The target is an HRDC domain-containing protein from Epilithonimonas.

Target sequence: MNSESELSEEEKIIYNKLKDWRADEAREAQLPAYIIFHNSHLMSIARHKPCTLDDLGNVTGIGKRKIEKFGIEIIEVLENA

Starting antibody Fv, numbered sequentially along each chain: VH: QVQLVQSGAEVKKPGESVKVSCKASGYNFTNYLTHWVRQAPGQGLEWMGWILLGEDEIQYNEKFKGRVTITADKSTSTAYMELSSLRSEDTAVYYCARDRGGLDYWGQGTTVTVSS VL: DIQMTQSPSSLSASVGDRVTITCKASQNIDDDLAWYQQKPGKAPKLLISSDNTLQSGVPSRFSGSGSGTDFTLTISSLQPEDFATYFCQQHYSPSATFGQGTKVEIK

A model of the two together, with the target as the first chain:
């Protein structure tokens, strides 16, 4: 899934909330947004709605380091969506 | 004050390698992306790759994958770009630049001339 | 990869003219586009960062506009020091793709 147009309306809402979260992290770190997460990772998260850190790793293929760093915040974004 | 100082001009023959250095000062080098960008005579800017030392992340332009190696030394706040198997088309000015919402500080450039 | 296409490739203008340079992305890049000025023999200089922020020390006659795929750099009243080559660059993806450049020359 590499295109925003392939997401459902519900999934687009979640994806945009994840992009907002990522923008805040990127601004605080003074780094490009894609250093936090790639768009394709956020789309996969929006589609699969992982409930745990293990699920998050499985649906994205993101390494353990980023899961440890951001995983809880991502799960919280999904829970509040 | 933020400054990026690059190594001096190089003259090389086809098939050789070149390694350009870029010493950063005036900021925490490990916290920002350092980009490498080249410009052939009369041509536009061509992105080669970047390194983010604090996160151990590197990205390369696929065009140069296999020929370009980007490294850095935290203790000297110095980034390096090595380009191997040089050809005449690699004749260019090579720049390093810091990324902070855009490439806000650039090195002075290093001219690499590849001629037989 | 995201391709960035600038137009025109070059233009001739007089001091005081309003100059417009366009940059088109091959896909949506939100507002993640930067503009640079380069004079002969010098490194490029950042004029406008992503999010359309004018850099410190850059004159207010420079402005950027656009989002999505179509972007414009405008110089409201061209000055002698503005004769240079201008580049756009997308920051949306990890590749820092540049436009091919627009040379602004004296008419």
């Amino acid at each position: 899934m590499n295109s925003e147009s392939e997401l459902s309306e519900e999934e687009k809402i979640i994806y945009n909330k994840l992009k907002d979260w990522r923008a805040d992290e990127a601004r605080e770190a003074q780094l490009p947004a894609y250093i936090i997460f790639h768009n394709s990772h956020l789309m996969s998260i929006a589609r699969h709605k992982p409930c745990t850190l293990d699920d998050l790793g499985n649906v994205t293929g993101i390494g353990k380091r980023k899961i440890e760093k951001f995983g809880i915040e991502i799960i919280e974004v999904l829970e509040n969506a | 004050q933020v400054q990026l100082v690059q190594s001096g001009a190089e003259v090389k023959k086809p098939g050789e390698s070149v390694k350009v250095s870029c010493k950063a000062s005036g900021y925490n080098f490990t916290n920002y992306l350092t980009h490498w960008v080249r410009q052939a005579p009369g041509q536009g800017l061509e992105w080669m790759g970047w390194i983010l030392l604090g996160e151990d992340e590197i990205q390369y332009n696929e065009k140069f994958k296999g020929r370009v190696t980007i490294t850095a030394d935290k203790s000297t706040s110095t980034a390096y770009m090595e380009l191997s198997s040089l050809r005449s088309e690699d004749t260019a000015v090579y720049y390093c630049a810091r990324d902070r919402g855009g490439l806000d500080y650039w090195g002075q450039g290093t001219t690499v001339t590849v001629s037989s | 990869d995201i391709q960035m296409t600038q137009s025109p490739s070059s233009l001739s203008a007089s001091v005081g003219d309003r100059v417009t340079i366009t940059c088109k992305a091959s896909q949506n890049i939100d507002d993640d586009l930067a503009w640079y000025q380069q004079k002969p023999g010098k490194a490029p200089k950042l004029l406008i960062s992503s999010d359309n922020t004018l850099q410190s020390g850059v004159p207010s006659r420079f402005s950027g506009s656009g989002s999505g795929t179509d972007f414009t750099l405008t110089i409201s009243s061209l000055q002698p020091e503005d004769f240079a080559t201008y580049f756009c660059q997308q920051h949306y993806s990890p590749s820092a793709t540049f436009g091919q450049g627009t040379k602004v020359e004296i008419k």

All structures and binding effects here are computed predictions, not experimental measurements.

## Variant 1

If the binder undergoes heavy E55Y + light P94F, its complex is predicted to form less readily. In the starting baseline, heavy E55 makes a salt bridge with target K69 and a backbone hydrogen bond with target R65, while light P94 rests against target Y34. The variant cannot be placed reliably, and neither swap can be blamed alone.

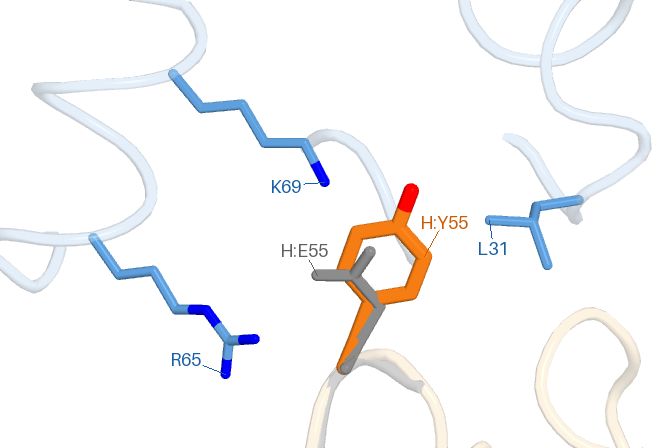
Heavy E55Y, overlaid on the baseline pose, with the old side chain gray, the new one orange and target L31, R65 and K69 blue. Here and below, any dashes link polar atoms that lie close in one sampled model; only those that persist from model to model count as bonds in the text.

## Variant 2

Assuming the binder acquires heavy R100G, the modelled complex is about as stable as before, and the baseline stands. The arginine only grazes target Q30, which may explain why losing that contact costs little. Elsewhere, heavy W50 gains a hydrogen bond to target Y34, and heavy E57 loses its salt bridge with target K66.

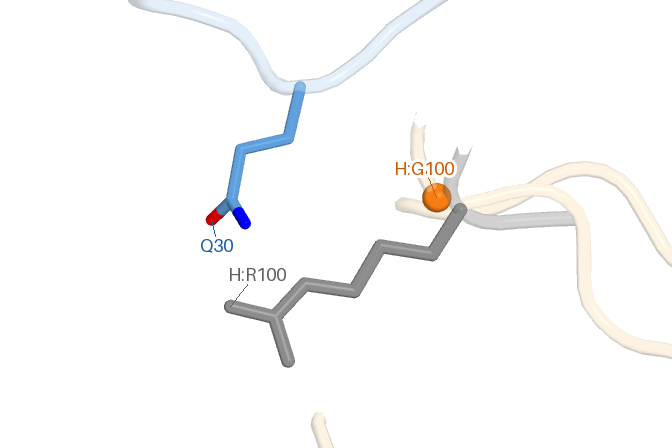
Heavy R100G beside target Q30.

## Variant 3

The sequence containing light S93E is predicted to bind more tightly and becomes the baseline. Serine brushes target Y34, and glutamate only brushes target Y34 and N39. The benefit may be indirect: neighbouring light Y92 gains hydrogen bonds to target E4 and K19, although heavy E55 and E57 lose their polar links to target R65, K66 and K69.

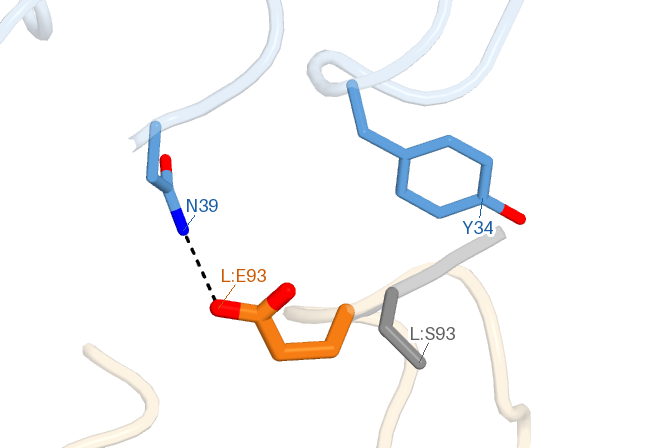
Light S93E with target Y34 and N39.

## Variant 4

For light D30R, predicted binding deteriorates sharply relative to the baseline. The aspartate forms a salt bridge with target K19, whereas the arginine variant has no dependable pose. Replacing the lysine's partner with another positive charge probably turns attraction into repulsion.

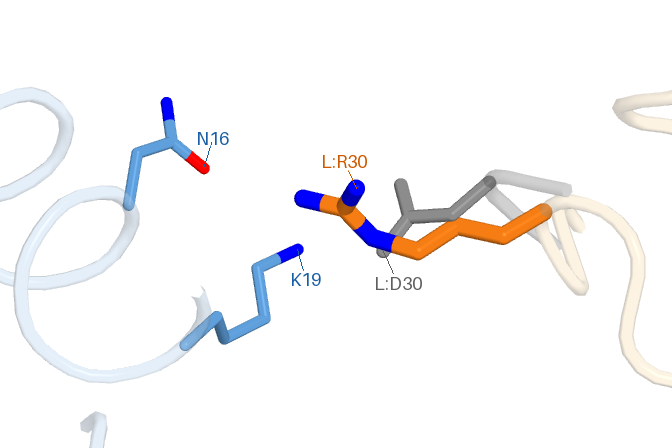
Light D30R near target N16 and K19.

## Variant 5

If the binder undergoes light P94Y, the complex is expected to form less readily. Tyrosine keeps proline's contact with target Y34 and adds target H38, while heavy E55 regains its salt bridge with target K69. These gains do not explain the decline; proline's rigid backbone may help shape CDR-L3.

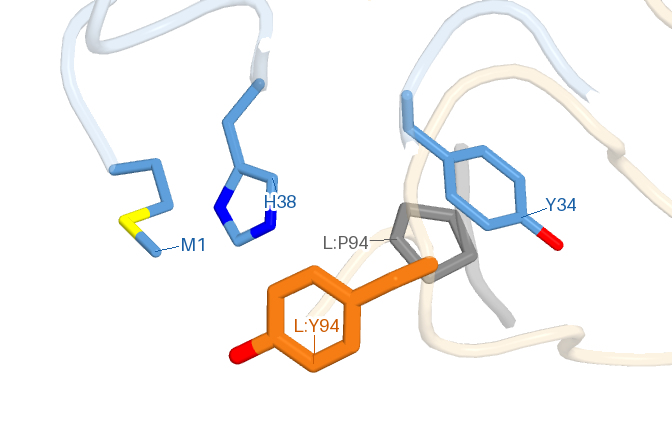
Light P94Y with target M1, Y34 and H38.

## Variant 6

Assuming the binder acquires light D30E, the computed complex is less stable. Glutamate keeps the charge that pairs aspartate with target K19, yet no reliable binding arrangement emerges. The site appears sensitive to side-chain length as well as charge.

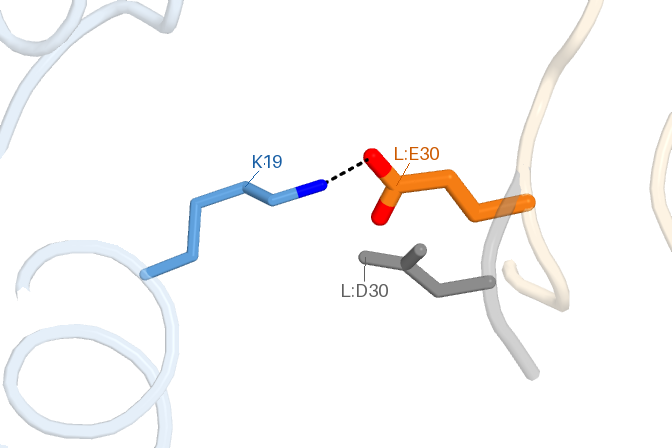
Light D30E beside target K19.

## Variant 7

The sequence containing heavy D99H is modelled as binding more tightly, and the swap is carried forward. Aspartate in this CDR-H3 position scarcely reaches target P32, whereas histidine packs against it. A flat ring plausibly suits the nonpolar proline better than a carboxylate does.

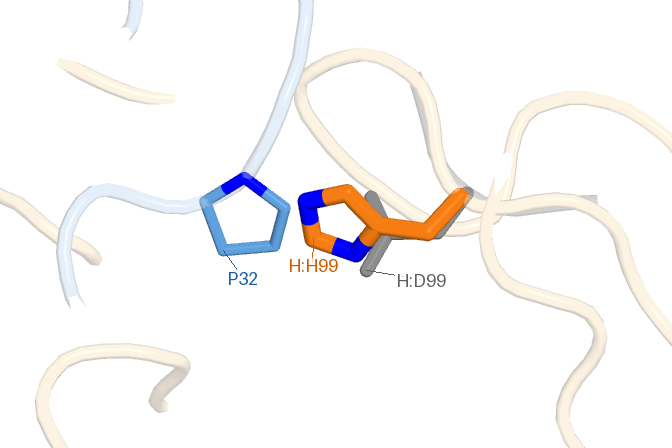
Heavy D99H beside target P32.

## Variant 8

With heavy L33E, predicted binding falls far below the baseline. The leucine sits against target P32, Y34 and I35, and the glutamate variant finds no convincing pose. Burying a charge against this hydrophobic patch is likely to be costly.

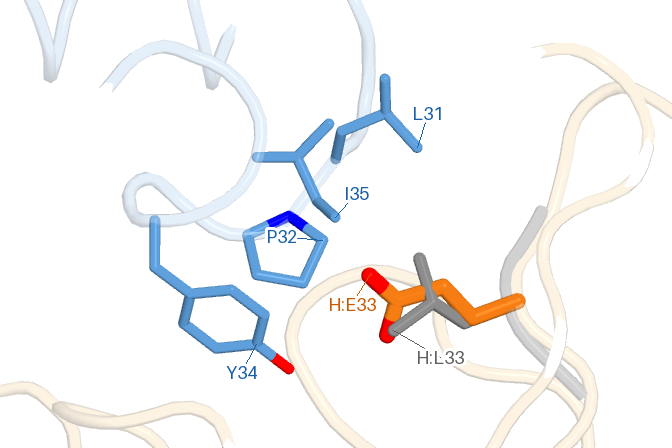
Heavy L33E, overlaid on the baseline pose, with target L31, P32, Y34 and I35.

## Variant 9

If the binder undergoes light D32Y, the complex is predicted to form more readily, so the swap joins the baseline. Aspartate has no persistent contact, but tyrosine reaches target A33. The larger ring probably helps by covering nonpolar surface that the short, charged side chain leaves unused.

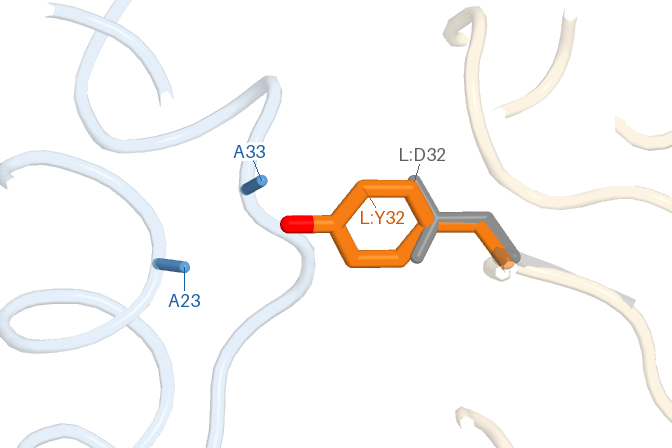
Light D32Y with target A23 and A33.

## Variant 10

Assuming the binder acquires light P94L, the modelled complex is much less stable. Leucine retains the contact with target Y34 and adds target H38, and heavy Y32 now meets target Q30. Extra contact again accompanies a poorer result, suggesting that proline's compact shape or backbone constraint matters more.

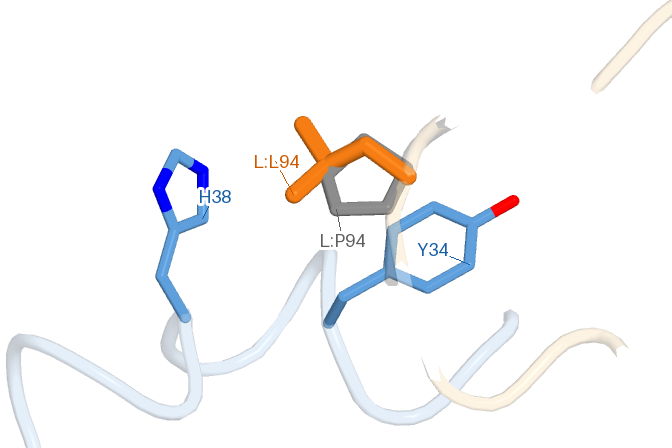
Light P94L with target Y34 and H38.

## Variant 11

The sequence containing heavy L52V + light Y92N binds with roughly unchanged predicted tightness and is not adopted. Valine only skims target L31 and I35, where leucine packs, though heavy E55 now lies against both. Asparagine loses tyrosine's hydrogen bonds to target E4, Y15 and K19, but keeps the backbone bond to target N39 and adds a further hydrogen bond there. Gains and losses may cancel.

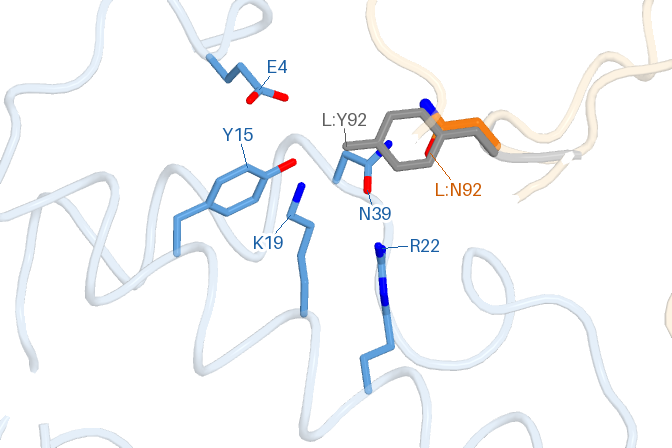
Light Y92N with target E4, Y15, K19, R22 and N39.

## Variant 12

For heavy E55I, computed binding deteriorates relative to the baseline. In this baseline the glutamate forms salt bridges with target R65 and K69, whereas isoleucine merely grazes target I35. Lost charge pairing is the likely cause, although these bridges come and go between designs.

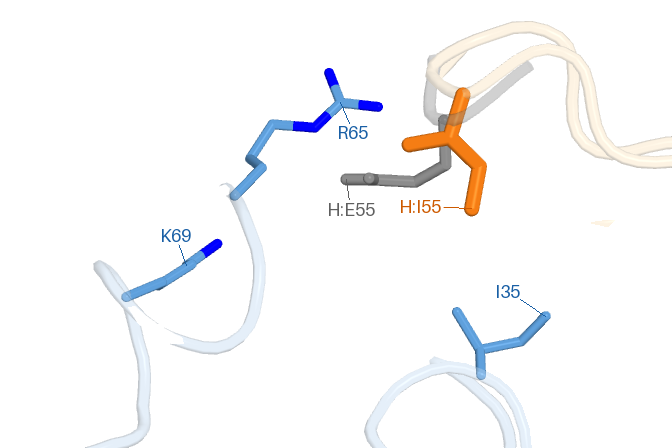
Heavy E55I near target I35, R65 and K69.

## Variant 13

If the binder undergoes heavy L33A + light P94A, the complex is expected to form far less readily. Heavy L33 covers target P32, Y34 and I35, and light P94 also meets target Y34. With both replaced, the pose is uncertain. Alanines may leave this patch underfilled, but their separate effects are unknown.

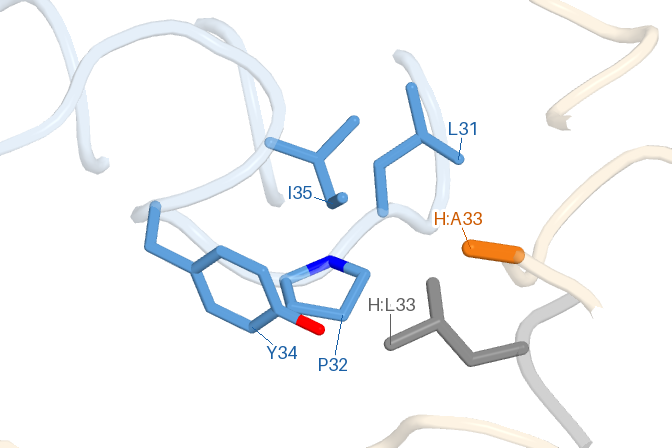
Heavy L33A with target L31, P32, Y34 and I35.

## Variant 14

Assuming the binder acquires heavy L52F + light Y92F, the predicted complex is more stable, and both swaps enter the baseline. Heavy F52 contacts target L31 and I35 as leucine does, perhaps filling the space better. Light F92 gives up the hydrogen bonds to target E4, Y15 and K19, but packs against target K19 and N39 and keeps the backbone bond to the latter. Neither swap can take sole credit.

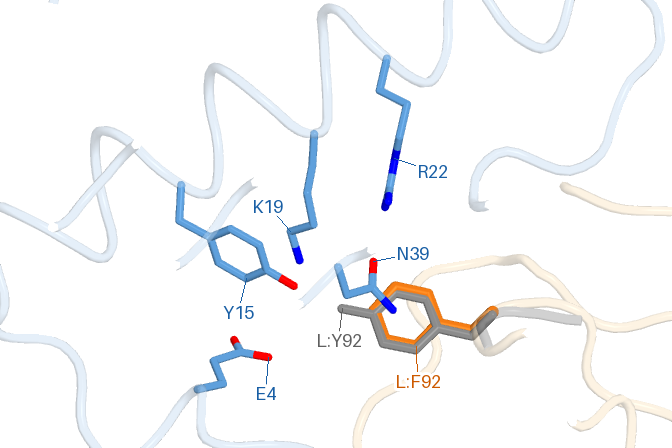
Light Y92F with target E4, Y15, K19, R22 and N39.

## Variant 15

The sequence containing heavy F52L + light Y32N is predicted to bind far more loosely. Leucine still meets target L31 and I35, but asparagine loses tyrosine's contact with target A33. A salt bridge gained between heavy E55 and target R65 does not compensate. Variant 9 suggests that losing the tyrosine matters, though the heavy-chain reversal may also contribute.

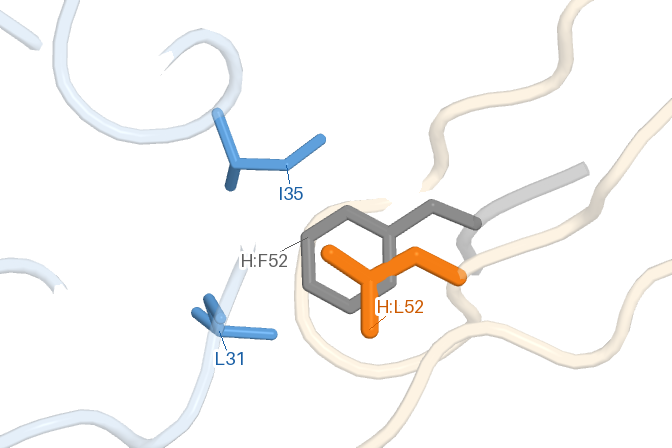
Heavy F52L with target L31 and I35.

## Final design and target preferences

The best design is variant 14, which carries heavy L52F + D99H and light D32Y + Y92F + S93E. Its predicted binding is far better than that of the starting Fv, and its interface is modelled with confidence.

Final sequence: VH: QVQLVQSGAEVKKPGESVKVSCKASGYNFTNYLTHWVRQAPGQGLEWMGWIFLGEDEIQYNEKFKGRVTITADKSTSTAYMELSSLRSEDTAVYYCARHRGGLDYWGQGTTVTVSS VL: DIQMTQSPSSLSASVGDRVTITCKASQNIDDYLAWYQQKPGKAPKLLISSDNTLQSGVPSRFSGSGSGTDFTLTISSLQPEDFATYFCQQHFEPSATFGQGTKVEIK

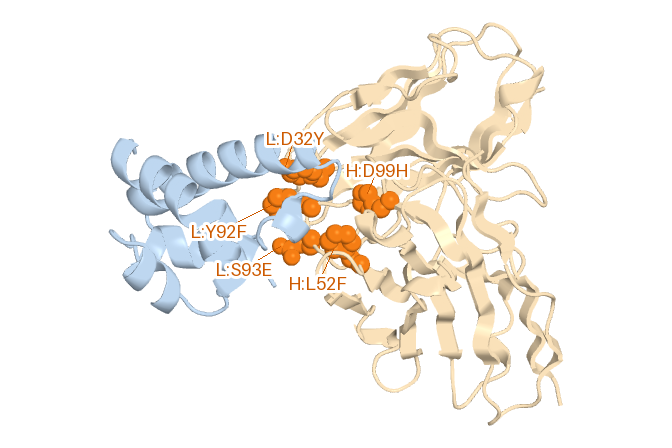
The final complex, with the target pale blue, the binder pale orange and side chains that differ from the start as orange spheres.

The predictions favor nonpolar and ring-shaped side chains over the target stretch from L31 to I35. Heavy L33 covers target P32, Y34 and I35, heavy W50 meets target Y34 and I35, and heavy F52 meets target L31 and I35. Light P94 rests against target Y34. Rings are preferred to aspartate at heavy 99 and light 32, where histidine reaches target P32 and tyrosine reaches target A33.

Around this core, the predictions favor a short acid at light 30 to pair with target K19, and glutamate at light 93, which hydrogen-bonds to target N39 in the final model. Light 92 keeps its backbone bond to target N39 as tyrosine, asparagine or phenylalanine, and does not appear to need a hydroxyl. Glutamate is also preferred at heavy 55, although its salt bridges are intermittent.

The models argue against introducing charge at heavy 33, lengthening or reversing the charge of light D30, and replacing light P94, even with a side chain that touches more of the target.